Target, a phage gp6-like head-tail connector family protein from Rickettsia bellii (possibly one domain of it): MILGLIDAAITAAENFTKLNFISKQIKFVCNIYGKREFLLKYNPVLRILKVTKKFKDQENEITLDDYVIDQNILALTKSLNNEELTVEYISGYDKDNIPHAIKHGIMLHIAEMYDRQAQNCVGLSKEVKNLYLPYRNIRM
Starting binder, a nanobody of 115 residues: QVQLVESGGGLVQAGGSLRLSCAASGFTVSLYNMAWYRQAPGKEREWVAAINFLTGSTKYADSVKGRFTISRDNAKNTVYLQMNSLKPEDTAVYYCYVYVLGNYWGQGTQVTVSA

Residues of both chains were numbered sequentially along the sequences shown. The structures and the binding outcomes in these notes were all computed; nothing was tested at the bench.

The site on the target combined strand residues (Leu46 to Lys50, Glu61, Ile69) with neighboring loops (Pro44, Val45, Thr63 to Asp65, Gln71, Gly92 to Asp94). It offered greasy patches, exposed strand backbone and charges of both signs: Arg47 and Lys50 positive, Glu61, Asp65 and Asp94 negative. In the starting model, the binder's CDR1 lay near target Arg47 and Asp94. Its CDR2 ran past target Leu49, Glu61 and Thr63, and its CDR3 covered target Val45, Leu46 and Ile69. The starting design was the first incumbent.

The first round paired two CDR3 substitutions, Tyr99→Trp and Leu101→Ser. The double variant was a far poorer predicted binder, and the incumbent stayed. Binder Tyr99 had lain against target Val45, Leu46 and Ile69 and hydrogen-bonded to the backbone of Gln71. Binder Leu101 had covered target Pro44, Leu46, Tyr93 and Asn97. The variant gave no reliable placement, so there were no new contacts to compare. Polar Ser probably suited that greasy patch badly, but the two changes could not be separated.

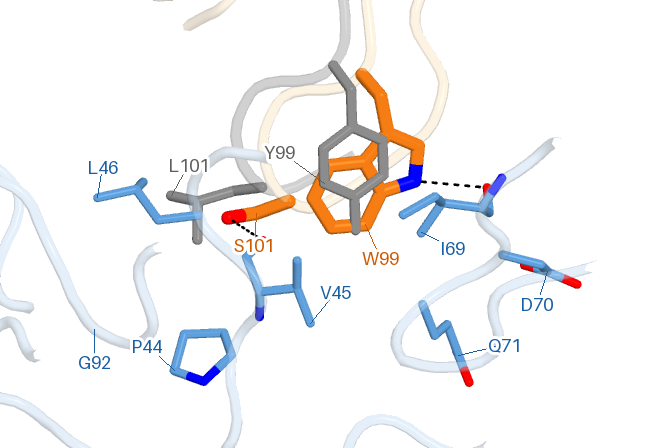
Binder substitutions Tyr99→Trp and Leu101→Ser, with the old side chains in gray, the new ones in orange and target residues, including Leu46, Ile69 and Gln71, in blue. These views use one predicted model apiece and draw its polar contacts as dashes; the description keeps to bonds found in a majority of the models.

The next round joined Leu31→Trp in CDR1 to Leu54→His in CDR2. The pair came out ahead in the prediction and became the incumbent. Binder Trp31 kept its predecessor's backbone hydrogen bond to target Arg47 and its contact with that side chain. Binder His54 now lay against target Leu49, where Leu54 had made only marginal contact. Nearby, binder Tyr32 gained a hydrogen bond to Arg47, Phe53 touched Arg47, and Thr55 met Lys50. The broad aromatic Trp may have suited Arg47, though the round did not show which change mattered more.

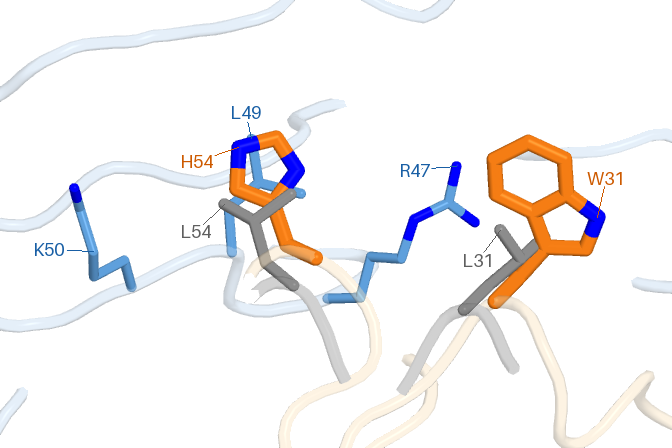
Binder substitutions Leu31→Trp and Leu54→His beside target Arg47, Leu49 and Lys50.

Phe53→His in CDR2 was then combined with Leu101→Ala in CDR3. The predicted effect was strongly negative, and the incumbent was kept. Binder His53 held target Leu49 and hydrogen-bonded to Arg47, while Tyr32 lost its own bond to Arg47. Binder Ala101 retained the backbone pairing with target Leu46 but no longer reached Pro44, Tyr93 or Asn97. The shorter side chain probably left that patch poorly covered, though His53 may have contributed to the loss.

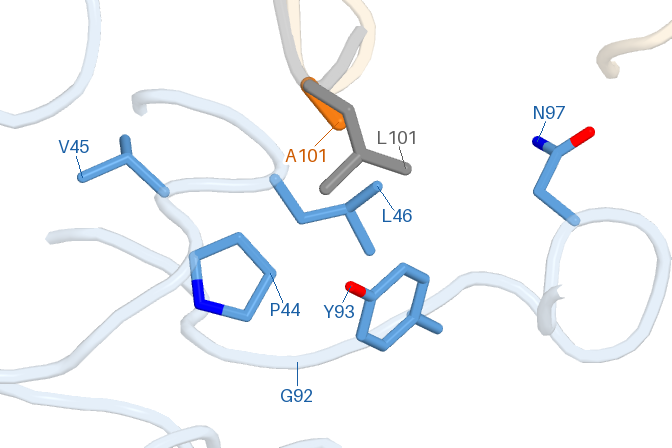
Binder substitution Leu101→Ala among target residues Pro44, Leu46, Tyr93 and Asn97.

Phe53→Leu was tried alone. It was predicted to bind more weakly, by a plain margin, and was not carried forward. Binder Leu53 still covered target Leu49 but lost Phe53's contact with Arg47. Binder Trp31 and Tyr32 also lost contacts with Arg47, and Asn52 lost its hydrogen bond to the Leu49 backbone. Leu is greasy but has no aromatic ring, which may be why it served less well beside the Arg.

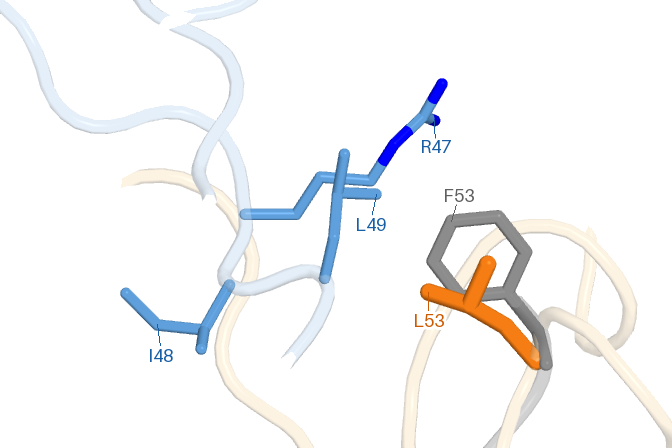
Binder substitution Phe53→Leu near target Arg47, Ile48 and Leu49.

His54→Lys in CDR2 and Leu101→Gly in CDR3 went in together. This variant fell far behind in the prediction, leaving the incumbent in place. Binder Lys54 had no lasting contact with the target, whereas His54 had rested on Leu49. Binder Gly101 kept only the backbone pairing with target Leu46. Hydrogen bonds from binder Asn52 to the Leu49 backbone and from Ser57 to Glu61 also disappeared. Gly has no side chain to cover the greasy patch, a likely part of the loss, and Lys54 may have added to it.

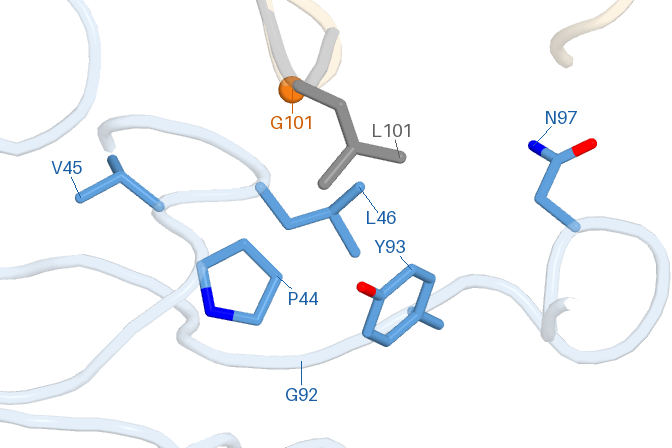
Binder substitution Leu101→Gly among target residues Pro44, Leu46, Tyr93 and Asn97.

Two CDR1 substitutions followed, Gly26→Asp and Tyr32→Arg. Together they made a much poorer predicted binder, and the incumbent stood. Binder Tyr32 had touched target Leu46 and Arg47 and hydrogen-bonded to Arg47 and Asp94; Gly26 had only brushed Asn97. No dependable complex was predicted for the variant. A positive Arg placed near target Arg47 could have been repelled, but the share owed to Asp26 remained unknown.

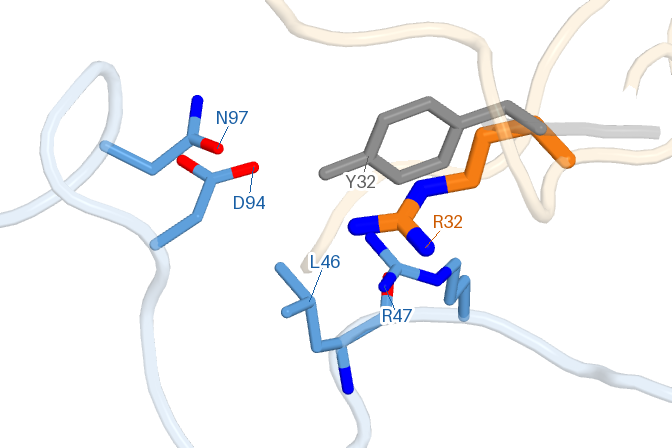
Binder substitution Tyr32→Arg, laid onto the earlier design's pose, near target Arg47 and Asp94.

Ala50→Gln, at the start of CDR2, was tested singly. It was predicted to bind more tightly, and it became the incumbent. Binder Ala50 had scarcely met target Leu64. Gln50 lay against Thr63 and hydrogen-bonded to the backbone of Leu64. A longer, polar side chain plausibly made use of backbone that Ala could not reach.

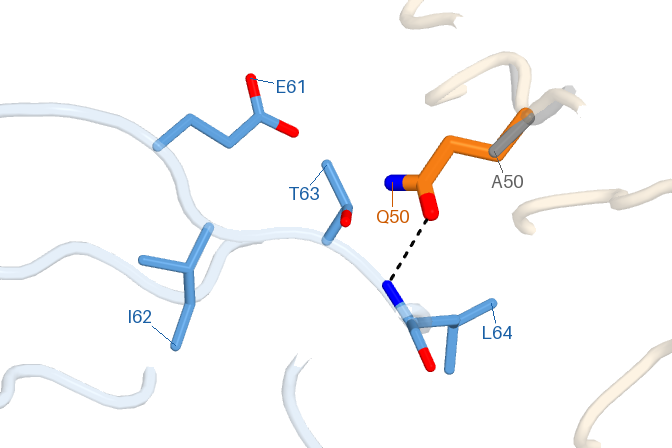
Binder substitution Ala50→Gln beside target Glu61, Thr63 and Leu64.

Trp31→Leu in CDR1 was paired with Val100→Asn in CDR3. The prediction put this variant far behind, so the incumbent was retained. Binder Trp31 had made a backbone hydrogen bond to target Arg47, and Val100 had lain at the edge of Leu46. The variant's placement was too uncertain to read contacts from. Leu31 had been tolerated in the starting design, so polar Asn100 was a reasonable suspect, though not an isolated one.

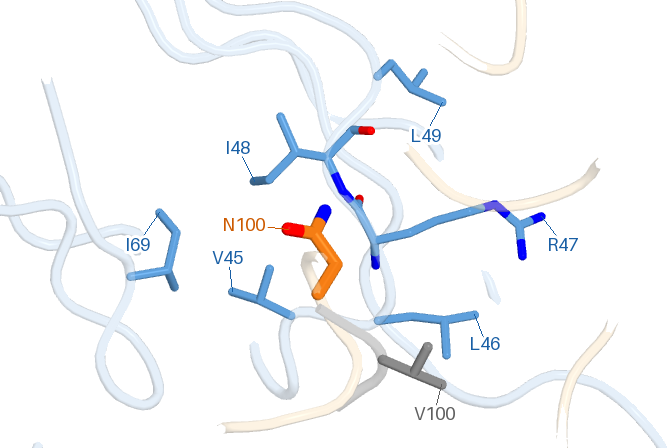
Binder substitution Val100→Asn, laid onto the earlier design's pose, near target Val45, Leu46 and Ile69.

Lys59→His, at the end of CDR2, was another single substitution. The prediction was essentially level, and the incumbent was kept. Both side chains rested on target Thr63. Binder Gln50 gained contact with Leu64, while Asn52 lost its hydrogen bond to the Leu49 backbone and Thr55 its contact with Lys50. With Thr63 still covered, either polar side chain seemed acceptable here.

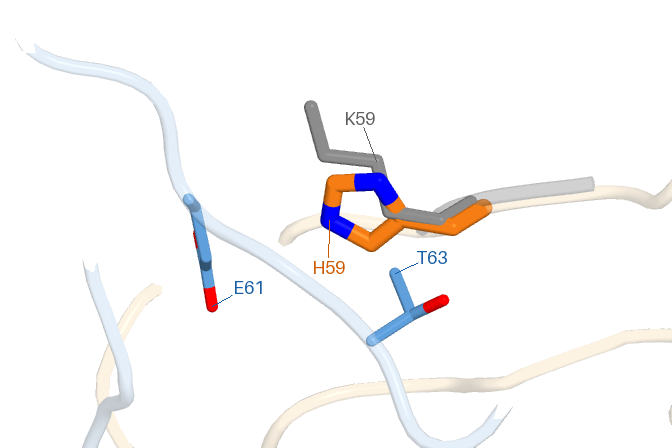
Binder substitution Lys59→His near target Glu61 and Thr63.

Asn33→Asp in CDR1 was joined to Asn103→Gly in CDR3. The double variant was predicted to bind far more weakly, and the incumbent remained. Asn33 and Asn103 of the binder had hydrogen-bonded to the backbones of target Ile48 and Ile69 respectively, and both bonds vanished. Gly103 had no side chain with which to replace the second, and the negative charge of Asp33 may have spoiled the first. Their separate costs were not resolved.

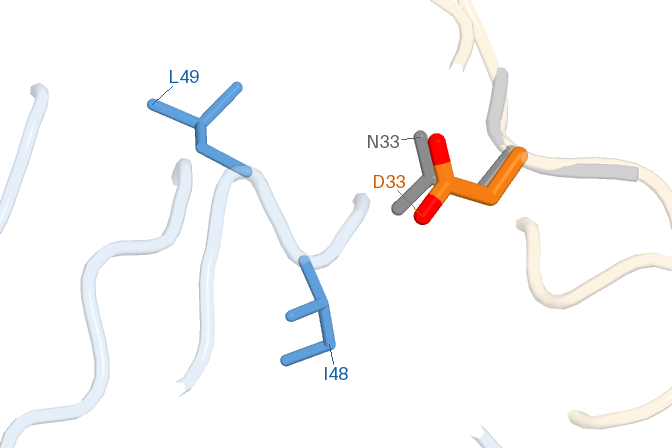
Binder substitution Asn33→Asp beside target Ile48 and Leu49.

Gln50→Ala and His54→Glu, both in CDR2, came next. The predicted effect was negative and large; the incumbent held. Binder Ala50 gave up the contact with target Thr63 and the bond to the Leu64 backbone, and Glu54 lost His54's hold on Leu49. Gln50→Ala alone would have restored the previous incumbent, which trailed by less than this, so Glu54 probably added to the loss. A charged side chain was a doubtful match for greasy Leu49.

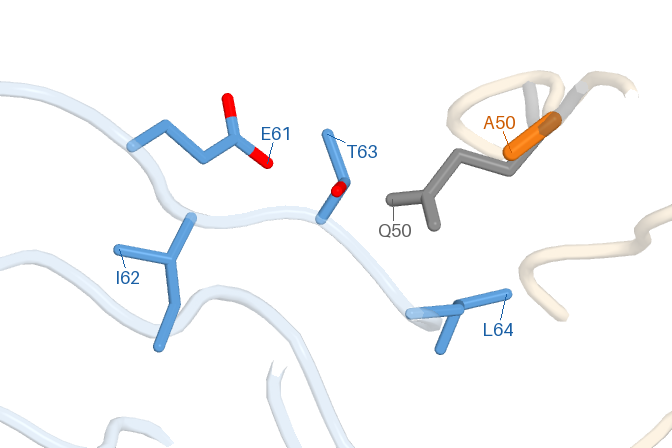
Binder substitution Gln50→Ala beside target Glu61, Thr63 and Leu64.

Thr55→Gln in CDR2 was tried with Tyr99→Arg in CDR3. The pair came out far behind in the prediction and was dropped. Binder Arg99 hydrogen-bonded to the backbones of target Val45 and Gln71 and touched Val45 and Ile69, but lost Leu46. Binder Gln55 lost Thr55's contact with Lys50, and His54 came away from Leu49. A charged side chain probably fitted this greasy pocket less well than Tyr despite its extra bond, with Gln55 as a possible second cause.

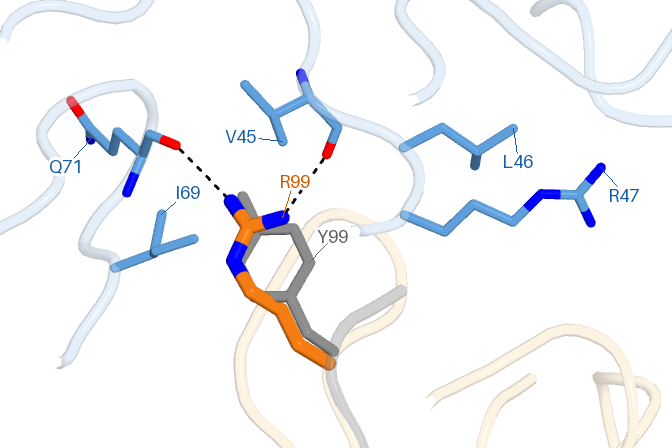
Binder substitution Tyr99→Arg near target Val45, Leu46, Ile69 and Gln71.

Two aromatic substitutions in CDR3, Tyr99→Phe and Leu101→Phe, were made together. They gave a far poorer predicted binder, and the incumbent was unchanged. The binder moved to another part of the target: Phe99 met Ile6, Ile10 and Met107, while Phe101 met Lys95, Ile98, Lys103, Ile106 and Met107. The original CDR3 contacts were gone, including the bond to the Gln71 backbone, which Phe, lacking a hydroxyl, could not have replaced with its side chain. Which Phe drove the move was unclear.

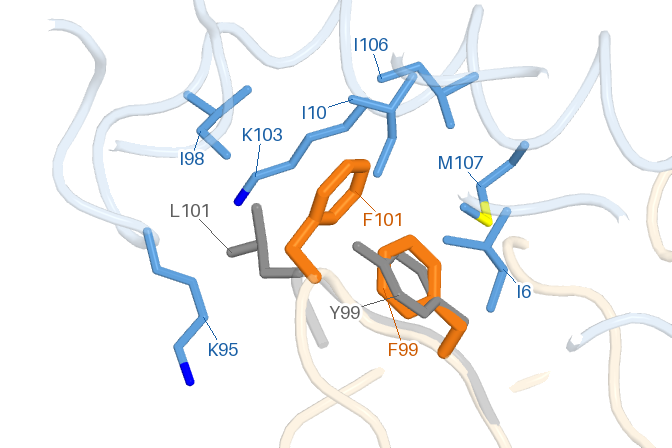
Binder substitutions Tyr99→Phe and Leu101→Phe, with the old binder laid onto the new pose, near target Ile10, Ile98 and Met107.

Ala35→Thr, by the CDR1 end of the interface, was a lone substitution. It was predicted to bind far more weakly, so the incumbent stayed. Binder Thr35 made fuller contact with target Leu64, and binder Lys59 formed a salt bridge with Glu61. Against that, Gln50 lost both Thr63 and the Leu64 backbone, and Asn52 lost its bond to Glu61. The bulkier Thr may have displaced these neighbors.

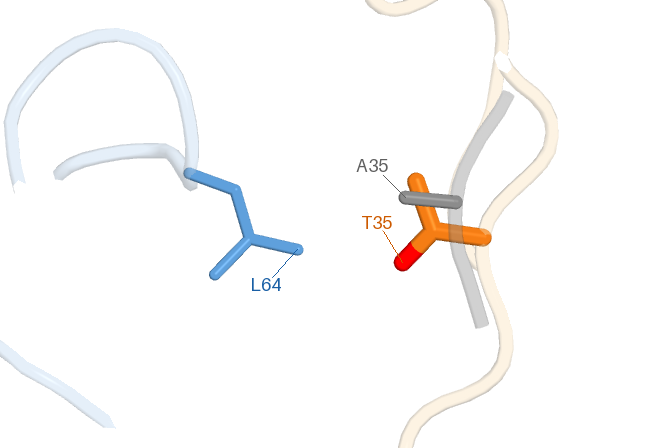
Binder substitution Ala35→Thr beside target Leu64.

Tyr99→Val was also made alone. The variant fell far behind in the prediction, and the incumbent survived. Tyr99 had covered target Val45, Leu46 and Ile69 while bonding to the Gln71 backbone; with Val99, no trustworthy complex emerged. Val is greasy but smaller, with neither ring nor hydroxyl, which could explain the loss.

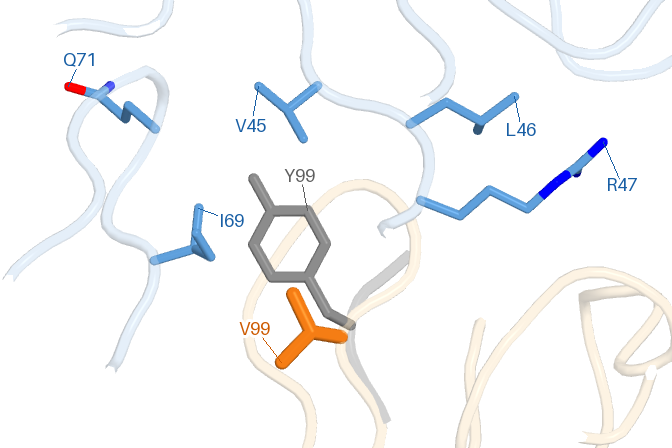
Binder substitution Tyr99→Val, laid onto the earlier design's pose, near target Val45, Leu46, Ile69 and Gln71.

Gln50→Ala returned, this time with His54→Ile. Again the pair was a far poorer predicted binder, and it was not adopted. Binder Ala50 lost the Thr63 contact and the Leu64 backbone bond, while Ile54 still covered target Leu49. Framework Trp47 lost Leu64, and Thr55 lost Lys50. The drop exceeded what undoing Gln50 alone had implied, so Ile54 probably contributed, although its preserved contact did not show how.

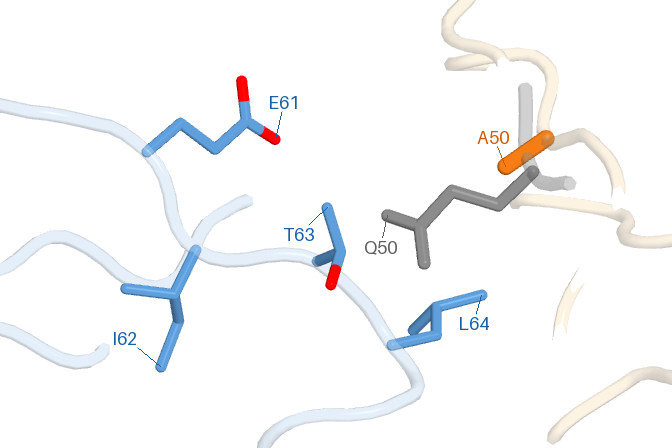
Binder substitution Gln50→Ala, from the pair with His54→Ile, beside target Glu61, Thr63 and Leu64.

The incumbent at the close carried Leu31→Trp, Leu54→His and Ala50→Gln, and was predicted to bind far more tightly than the starting design.

Final binder: QVQLVESGGGLVQAGGSLRLSCAASGFTVSWYNMAWYRQAPGKEREWVAQINFHTGSTKYADSVKGRFTISRDNAKNTVYLQMNSLKPEDTAVYYCYVYVLGNYWGQGTQVTVSA

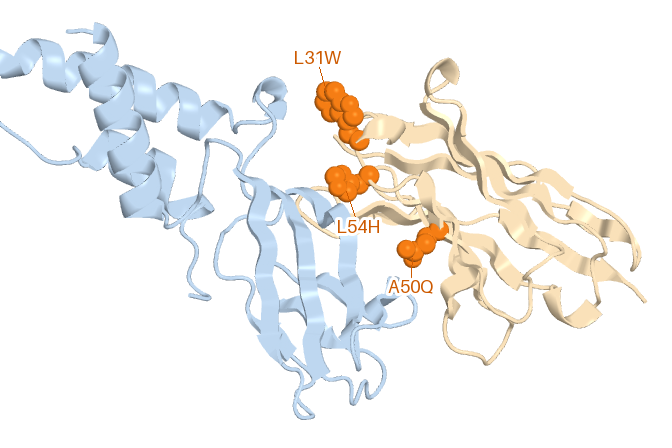
The whole final complex, with the target in pale blue, the binder in pale orange and the side chains that differ from the start as orange spheres.

For this target, the predictions favored a CDR3 anchored by Tyr99 and Leu101. Position 99 appeared to need both an aromatic ring and a hydroxyl: Val failed alone, and Trp, Arg and Phe failed in pairs. Position 101 favored a mid-sized greasy side chain over target Pro44, Leu46 and Tyr93; Ser, Ala, Gly and Phe all fell far behind, though always with a partner.

In CDR2, Gln50 had the clearest support, having gained alone by reaching Thr63 and the Leu64 backbone. Phe53 was preferred to Leu beside target Arg47 and Leu49. His54 looked better than Lys, Glu or Ile, but only in paired tests, and position 59 accepted Lys or His.

In CDR1, Trp31 arrived in a favorable pair, so its own value stayed uncertain. Tyr32 and Asn33 were best left alone on present evidence, as was Asn103 in CDR3, while small Ala35 was clearly favored over Thr. The predictions advised against trimming or adding polarity at position 101, placing charge at positions 54 or 99, and crowding the space around Gln50.